The target is an immunity protein 35 domain-containing protein from Streptomyces: MTDREAAVRAVEEQLEREYREWRAAGVDAVRTMVVDVEPHELVWIVSCQSEEYVRTGDTAFLLVGGGPYLVDRVDGGLHRIGAVSAVTGAWEDDYRSRIRGLPVRTAVDELHDALRAVAAARGRLHAVRALRRKLPVLSPAEALAYVSGLTAGAVPPHLLEVATGELVEPLDPVCAVKTVRPGSSGRAR

The starting design is a 64-residue minibinder: MSNQIWFKITKNGKDKKESYVEDSKFGTKVIIKAEIKDGILKVIIEKRKKNGEKETFIKEEKIK

The predicted pose of the binder on its target:
């Protein structure tokens, strides 16, 4: 488990590394510091700001547009997200699936559970009608193939792509979680 | 650092700064504009996809 103070230390160390890297590359970088820590189910959300702005209140030194760091509450892994991901929350499912390896249910999974229940209770043709109400883009023949495949073990891939396209928004790459330093439990050193 | 940008803002009323973050892999651009007016910081975040789609997010906070 990674507590709040450990999360702050991890981010402070990273801010110092980034400052040194920018300076070494010839950039007149601004020193930044941690200014907020927000708890989340999976992570600590750690926000940063210019030291000069915090010290003086002079908006000439105010930094905008950066996204927060995320520190994993279990393994202490350090990650970062951009401003779009932070304001929309798009990072959350990406984090669950890609960083934590947790199952993420989509609207397609919900559809499949509902269709299986209808097929079991009322028969395959009722499930086909339910599917066509939810996904009217499917022809009667396609909807029948979908339900038949679902009950026999596999939805035809091209139909699954249609359902996914209708029900699930793809993650925009600008919203993806970027790993800065992997957690200690994930790798031995 | 495709999603990590920062810039300074001057206090001369209508001063604005723009910056880009671009994910060259898919051509998505993030444009961040900021202005300070009457003690309010307004940050406008535009996401522009390669296909022309735009989403806009606005954040405001008091700074004085």
């Amino acid at each position: 488990m990674t507590d709040r103070e450990a999360a702050v230390r991890a981010v402070e160390e990273q801010l110092e590394r980034e400052y040194r890297e920018w300076r070494a590359a010839g950039v007149d970088a601004v020193r930044t510091m941690v200014v907020d820590v927000e708890p989340h189910e999976l992570v600590w959300i750690v926000s940063c700001q210019s030291e000069e702005y915090v010290r003086t209140g002079d908006t000439a030194f105010l930094l905008v547009g950066g996204g927060p760091y995320l520190v994993d509450r279990v393994d202490g892994g350090l990650h970062r997200i951009g401003a779009v991901s932070a304001v929309t929350g798009a990072w959350e499912d990406d984090y669950r699936s890609r960083i934590r390896g947790l199952p993420v249910r989509t609207a397609v999974d919900e559809l499949h559970d509902a269709l299986r229940a209808v097929a079991a209770a009322r028969g395959r043709l009722h499930a086909v009608r339910a599917l066509r109400r939810k996904l009217p883009v499917l022809s009667p023949a396609e909807a029948l193939a979908y339900v038949s495949g679902l009950t026999a073990g596999a939805v035809p891939p091209h139909l699954l792509e249609v359902a996914t396209g209708e029900l699930v928004e793809p993650l925009d790459p600008v919203c993806a979680v970027k790993t800065v330093r992997p957690g200690s439990s994930g790798r031995a050193r | 650092m495709s999603n990590q940008i920062w810039f300074k803002i001057t206090k001369n009323g209508k001063d604005k700064k723009e910056s880009y973050v671009e994910d060259s892999k898919f051509g998505t651009k993030v444009i961040i504009k900021a202005e300070i007016k009457d003690g309010i910081l307004k940050v406008i975040i535009e996401k522009r996809k390669k296909n022309g789609e735009k989403e806009t997010f606005i954040k405001e906070e008091k700074i004085k």

The site spans the target's largely hydrophobic loop from T59 to G67, a helical patch at V84, V87 and T88, and a stretch from P170 to C175 containing the acidic D172. All structures and binding outcomes here come from computation rather than measurement. Each round edits the binder's running best, initially the starting design.

Is T28N predicted to be beneficial, detrimental or neutral? Detrimental, so threonine stays. On the binder's second strand, T28 rests against target V174. The asparagine variant cannot be placed reliably, perhaps because its larger, more polar amide suits that spot poorly.

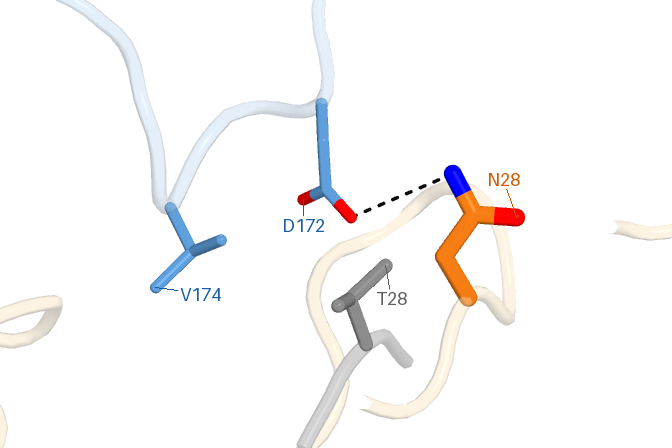
T28N is shown with the old side chain gray, the new one orange, and target D172 and V174 blue. In every panel, a dashed line is a polar contact in that particular model; a bond that most other predictions lack is treated as absent in the text.

What is the expected effect of T10N on binding? Positive, and the edit is kept. Neither residue at this loop position contacts the target steadily. Binder K11 gains a salt bridge to target D58 while binder K8 leaves target F61, so the benefit may come indirectly from rearranging the loop.

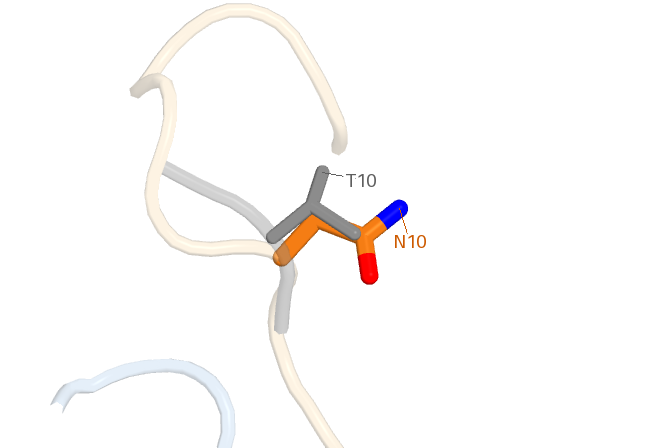
T10N is shown with no target residue close enough to draw.

Where does T28R/L41V/K47R land relative to the running best? Far below it in the predictions, and it is dropped. Binder T28 hydrogen-bonds to target D172, which binder K47 also touches, and binder L41 meets target L62. The variant has no dependable pose. Arginines may crowd D172 despite their favorable charge, or valine may fall short of L62.

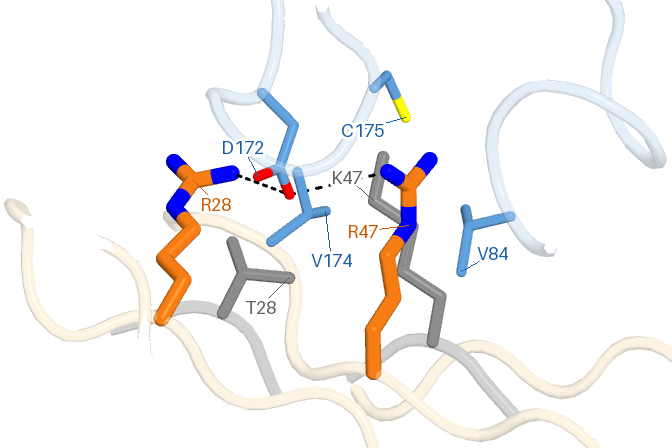
K47R and T28R appear with target V84, D172, V174 and C175.

Would the binder bind better or worse after W6R/K11E/F57I? Far worse, the prediction says, so none is kept. Binder W6 lies against target L63, V64 and G66, binder K11 pairs with target D58, and binder F57 covers target V87 and T88. Losing aromatic surface and putting an acid near D58 could both hurt, but the variant's placement is too uncertain to tell.

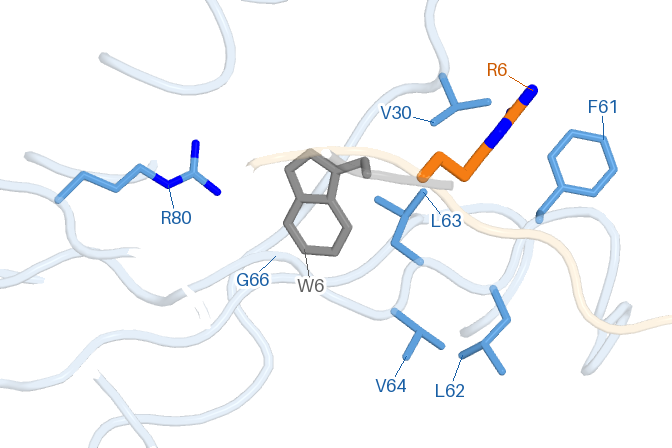
W6R appears with target V30, F61 through V64, G66 and R80.

Which label fits F26Y: beneficial, detrimental or neutral? Neutral, as computed, and the running best stands. Binder F26, in a loop, touches target D172 and P173. Tyrosine holds only P173, while binder Q4 picks up target G66. The shared ring probably does the useful work, with little added by the hydroxyl.

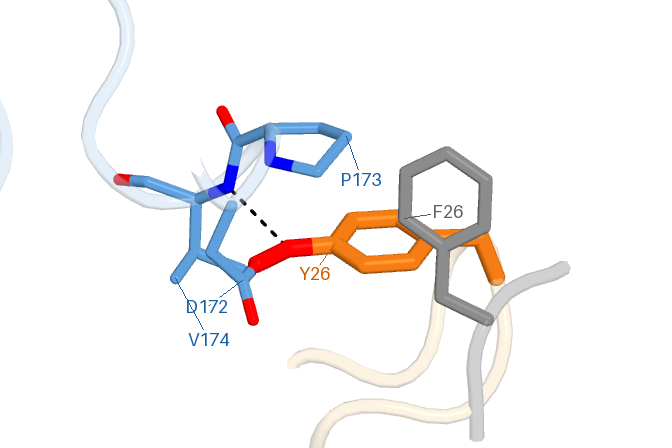
F26Y appears with target D172, P173 and V174, the old binder laid onto the new pose.

What does I9V do to predicted binding? Nothing much, so isoleucine stays. This binder loop residue trades packing against target V64 for glancing contact with A60 and L62. Binder W6 also loses target V64, and binder K11 its salt bridge. These losses do not explain the even result.

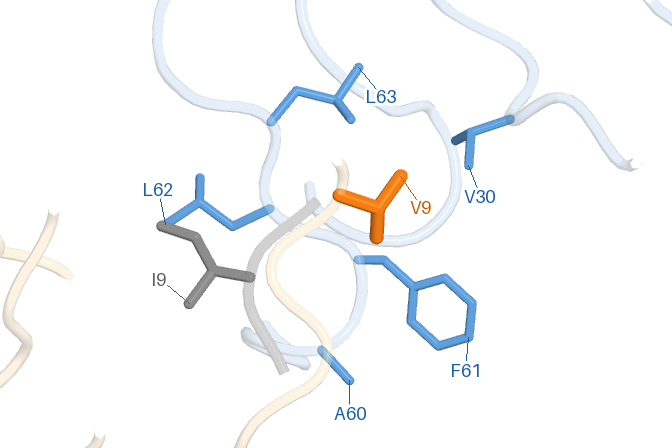
I9V appears with target V30 and A60 through L63, the old binder overlaid on the new pose.

Where does K47Y fall against the running best? Above it, by prediction, and it takes over. On the binder's third strand, lysine touches target D172, whereas tyrosine also hydrogen-bonds to it and reaches V84. A ring tipped with a hydroxyl seems to suit this mix of greasy and acidic surface, even though binder K49 loses its salt bridge to target E169.

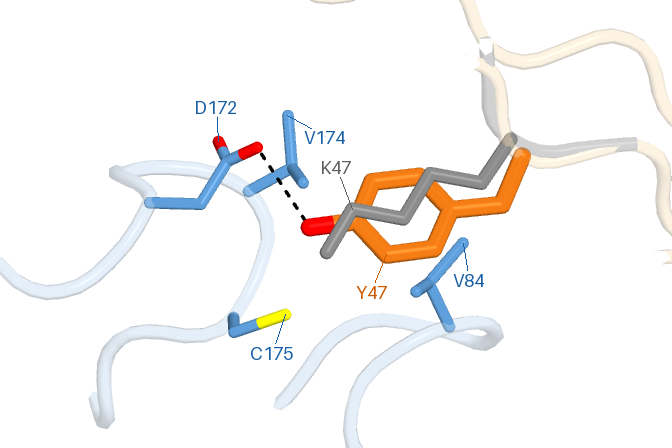
K47Y appears with target V84, D172, V174 and C175.

Should binding be better or worse after F26I/T28M/A34V? Much worse, as modelled, and the edits are discarded. Binder F26 lies on target D172 and P173, binder T28 hydrogen-bonds to D172, and binder A34 grazes target V64. No trustworthy pose emerges afterward. Removing the ring and the hydroxyl is a plausible cost, though this round isolates neither.

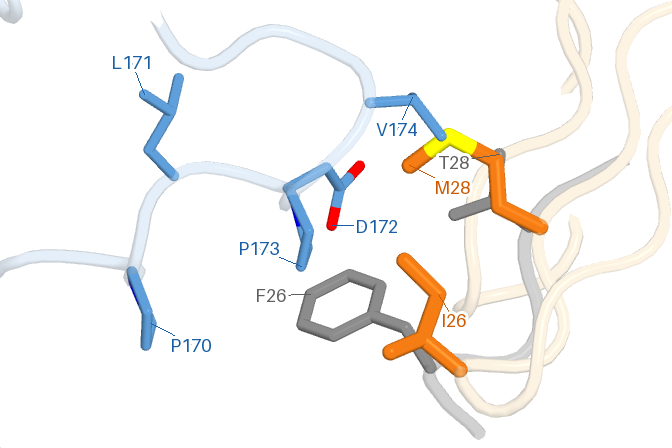
F26I and T28M appear with target P170 through V174.

Is D15E/F26Y/I32V/Y47I beneficial, detrimental or neutral? Strongly detrimental in the predictions, so the running best holds. Binder D15 has no steady partner, binder I32 meets target G65, and binder Y47 spans target V84 and D172. The variant's pose is unresolved. Since F26Y alone is neutral, suspicion falls more on losing the Y47 ring and hydroxyl or shortening I32.

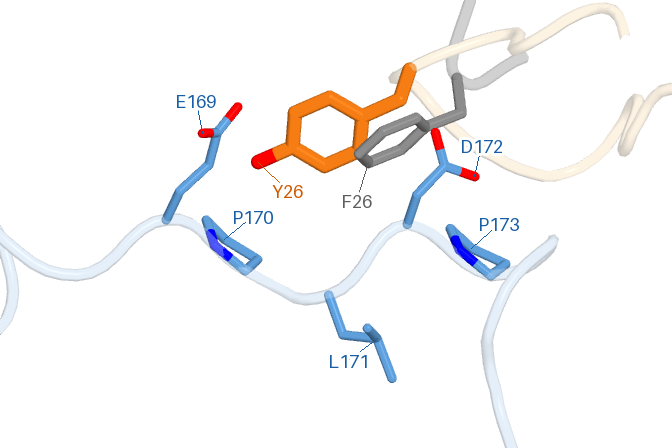
F26Y appears with target E169 through P173.

What is the computed effect of I5E/K8F/T28S on binding? Positive, and all are carried forward. Binder K8 has no steady contact, but F8 nestles against target V30, F61 and L63, a hydrophobic patch suited to a ring. Binder S28 gives up target V174 yet preserves the hydrogen bond to D172, while position 5 only skims the target before and after. The new ring may drive the gain, but it is not tested alone.

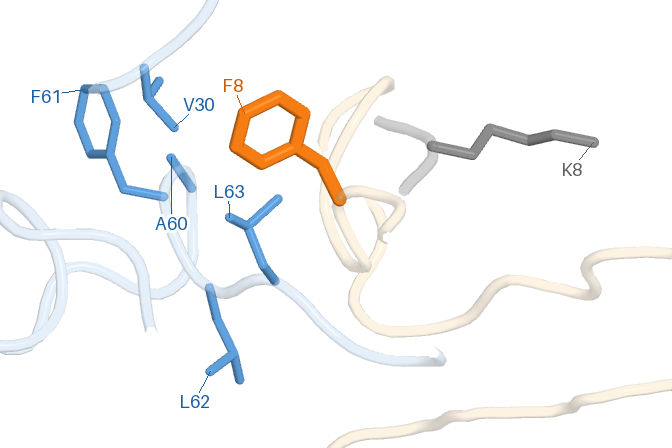
K8F appears with target V30 and A60 through L63, the old binder laid onto the new pose.

Where does I9V/V21Y/S24K/I63V land? Above the running best, as predicted, and it replaces it. On the binder's first strand, Y21 reaches target V174, where valine had no steady contact. Binder V9 retains the backbone hydrogen bond to target L62 and adds V64, binder V63 settles onto target T59, and position 24 remains without a partner. The added packing plausibly helps, with no single edit earning the credit.

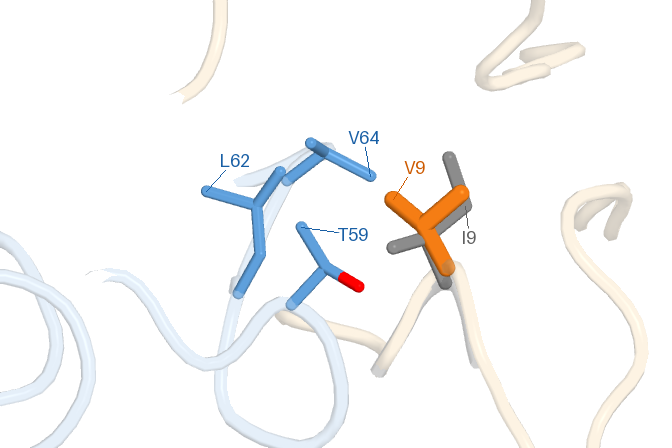
I9V appears with target T59, L62 and V64.

Would I36E/Y47M/F57Y make the binder bind better or worse? Far worse is the expectation, and it is set aside. Binder E36 still meets target T59, and binder Y57 still covers target V87 and T88, but M47 lacks tyrosine's hydrogen bond to target D172 and its contact with V174. The pose shifts, and binder W6 loses target L63, V64 and G66, suggesting that the damage spreads beyond the edited positions.

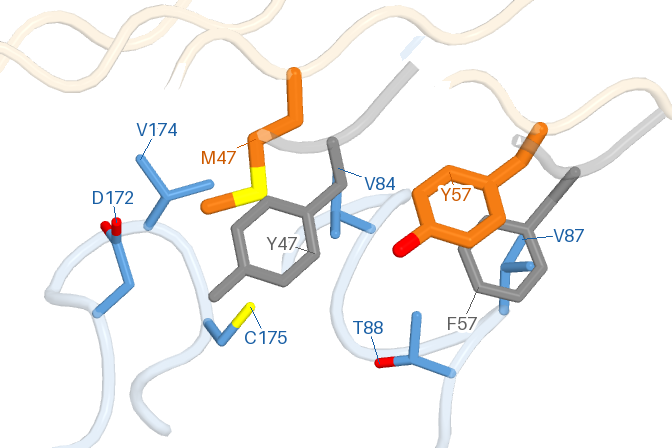
Y47M and F57Y appear with target V84, V87, T88, D172, V174 and C175.

Does I36T count as beneficial, detrimental or neutral? Detrimental, by computation, so isoleucine remains. On the binder's second strand, I36 presses against target T59, which the smaller threonine only brushes. The binder shifts, gaining hydrogen bonds through K14 and K17 but losing the backbone bond between its F7 and target V64. Hydrophobic bulk here may keep the interface aligned.

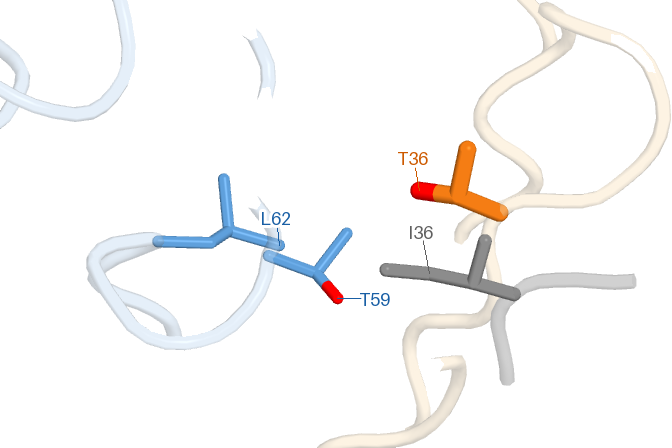
I36T appears with target T59 and L62.

What effect is Q4S/K17A/K54V predicted to have on binding? A positive one, making this the running best. None of these binder positions, in a loop and the first and fourth strands, holds a steady contact before or after. Binder A34 gains target V64 and binder Y47 gains target C175, but the contacts do not show how the edits cause this.

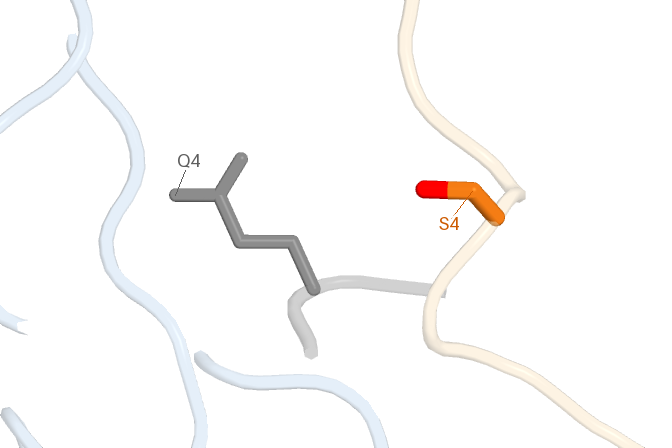
Q4S is shown with the old binder laid onto the new pose and no target residue near enough to draw.

Where does F7S/D15L/K64I stand relative to the running best? Far below it, as modelled, and it is not adopted. Binder F7 lies on target V64 and G65 and forms a backbone hydrogen bond with V64, whereas serine scarcely reaches V64. Binder position 15 grazes target T59 either way, and binder I64 gains packing and a backbone hydrogen bond with target Y53. Losing the F7 anchor probably outweighs that gain.

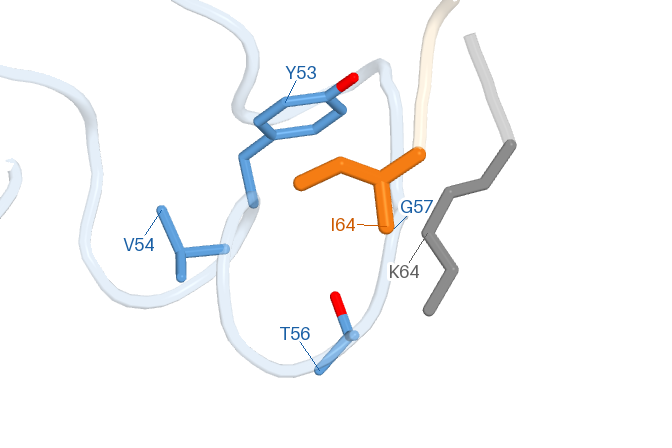
K64I appears with target Y53, V54, T56 and G57.

The overall best carries Q4S/I5E/K8F/I9V/T10N/K17A/V21Y/S24K/T28S/K47Y/K54V/I63V and is predicted to be far better than the start, with a confidently modelled interface. Its sequence is: MSNSEWFFVNKNGKDKAESYYEDKKFGSKVIIKAEIKDGILKVIIEYRKKNGEVETFIKEEKVK

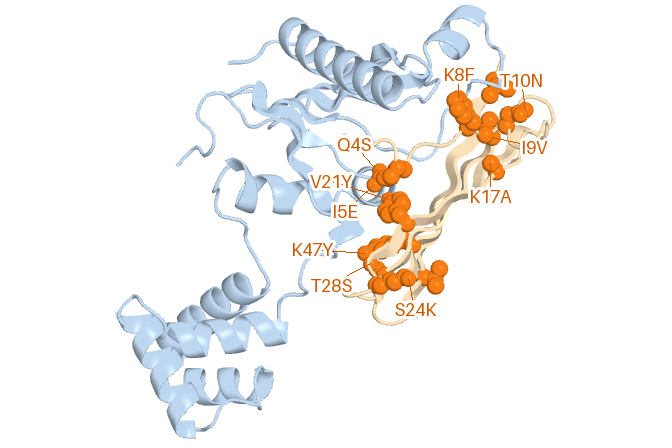
The final complex shows the target in pale blue, the binder in pale orange, and side chains changed from the start as orange spheres.

What does this target want from a binder? Along the target's F61 to G66 loop, the predictions favor aromatic binder residues W6, F7 and F8 followed by an aliphatic residue at 9, with backbone hydrogen bonds to target L62 and V64. Hydrophobic binder I32, I36 and L41 support the same region, and binder F57 covers target V87 and T88.

Around target D172, they favor hydroxyl groups: a small serine or threonine at binder position 28 and a tyrosine at 47. Rings at binder positions 21 and 26 cover target V174 and P173, respectively.

They disfavor asparagine at binder position 28 and threonine at 36. On the weaker evidence of combined edits, they also argue against bulky residues at 28, an acid at 36, and removing the rings at 6, 7, 26, 47 or 57.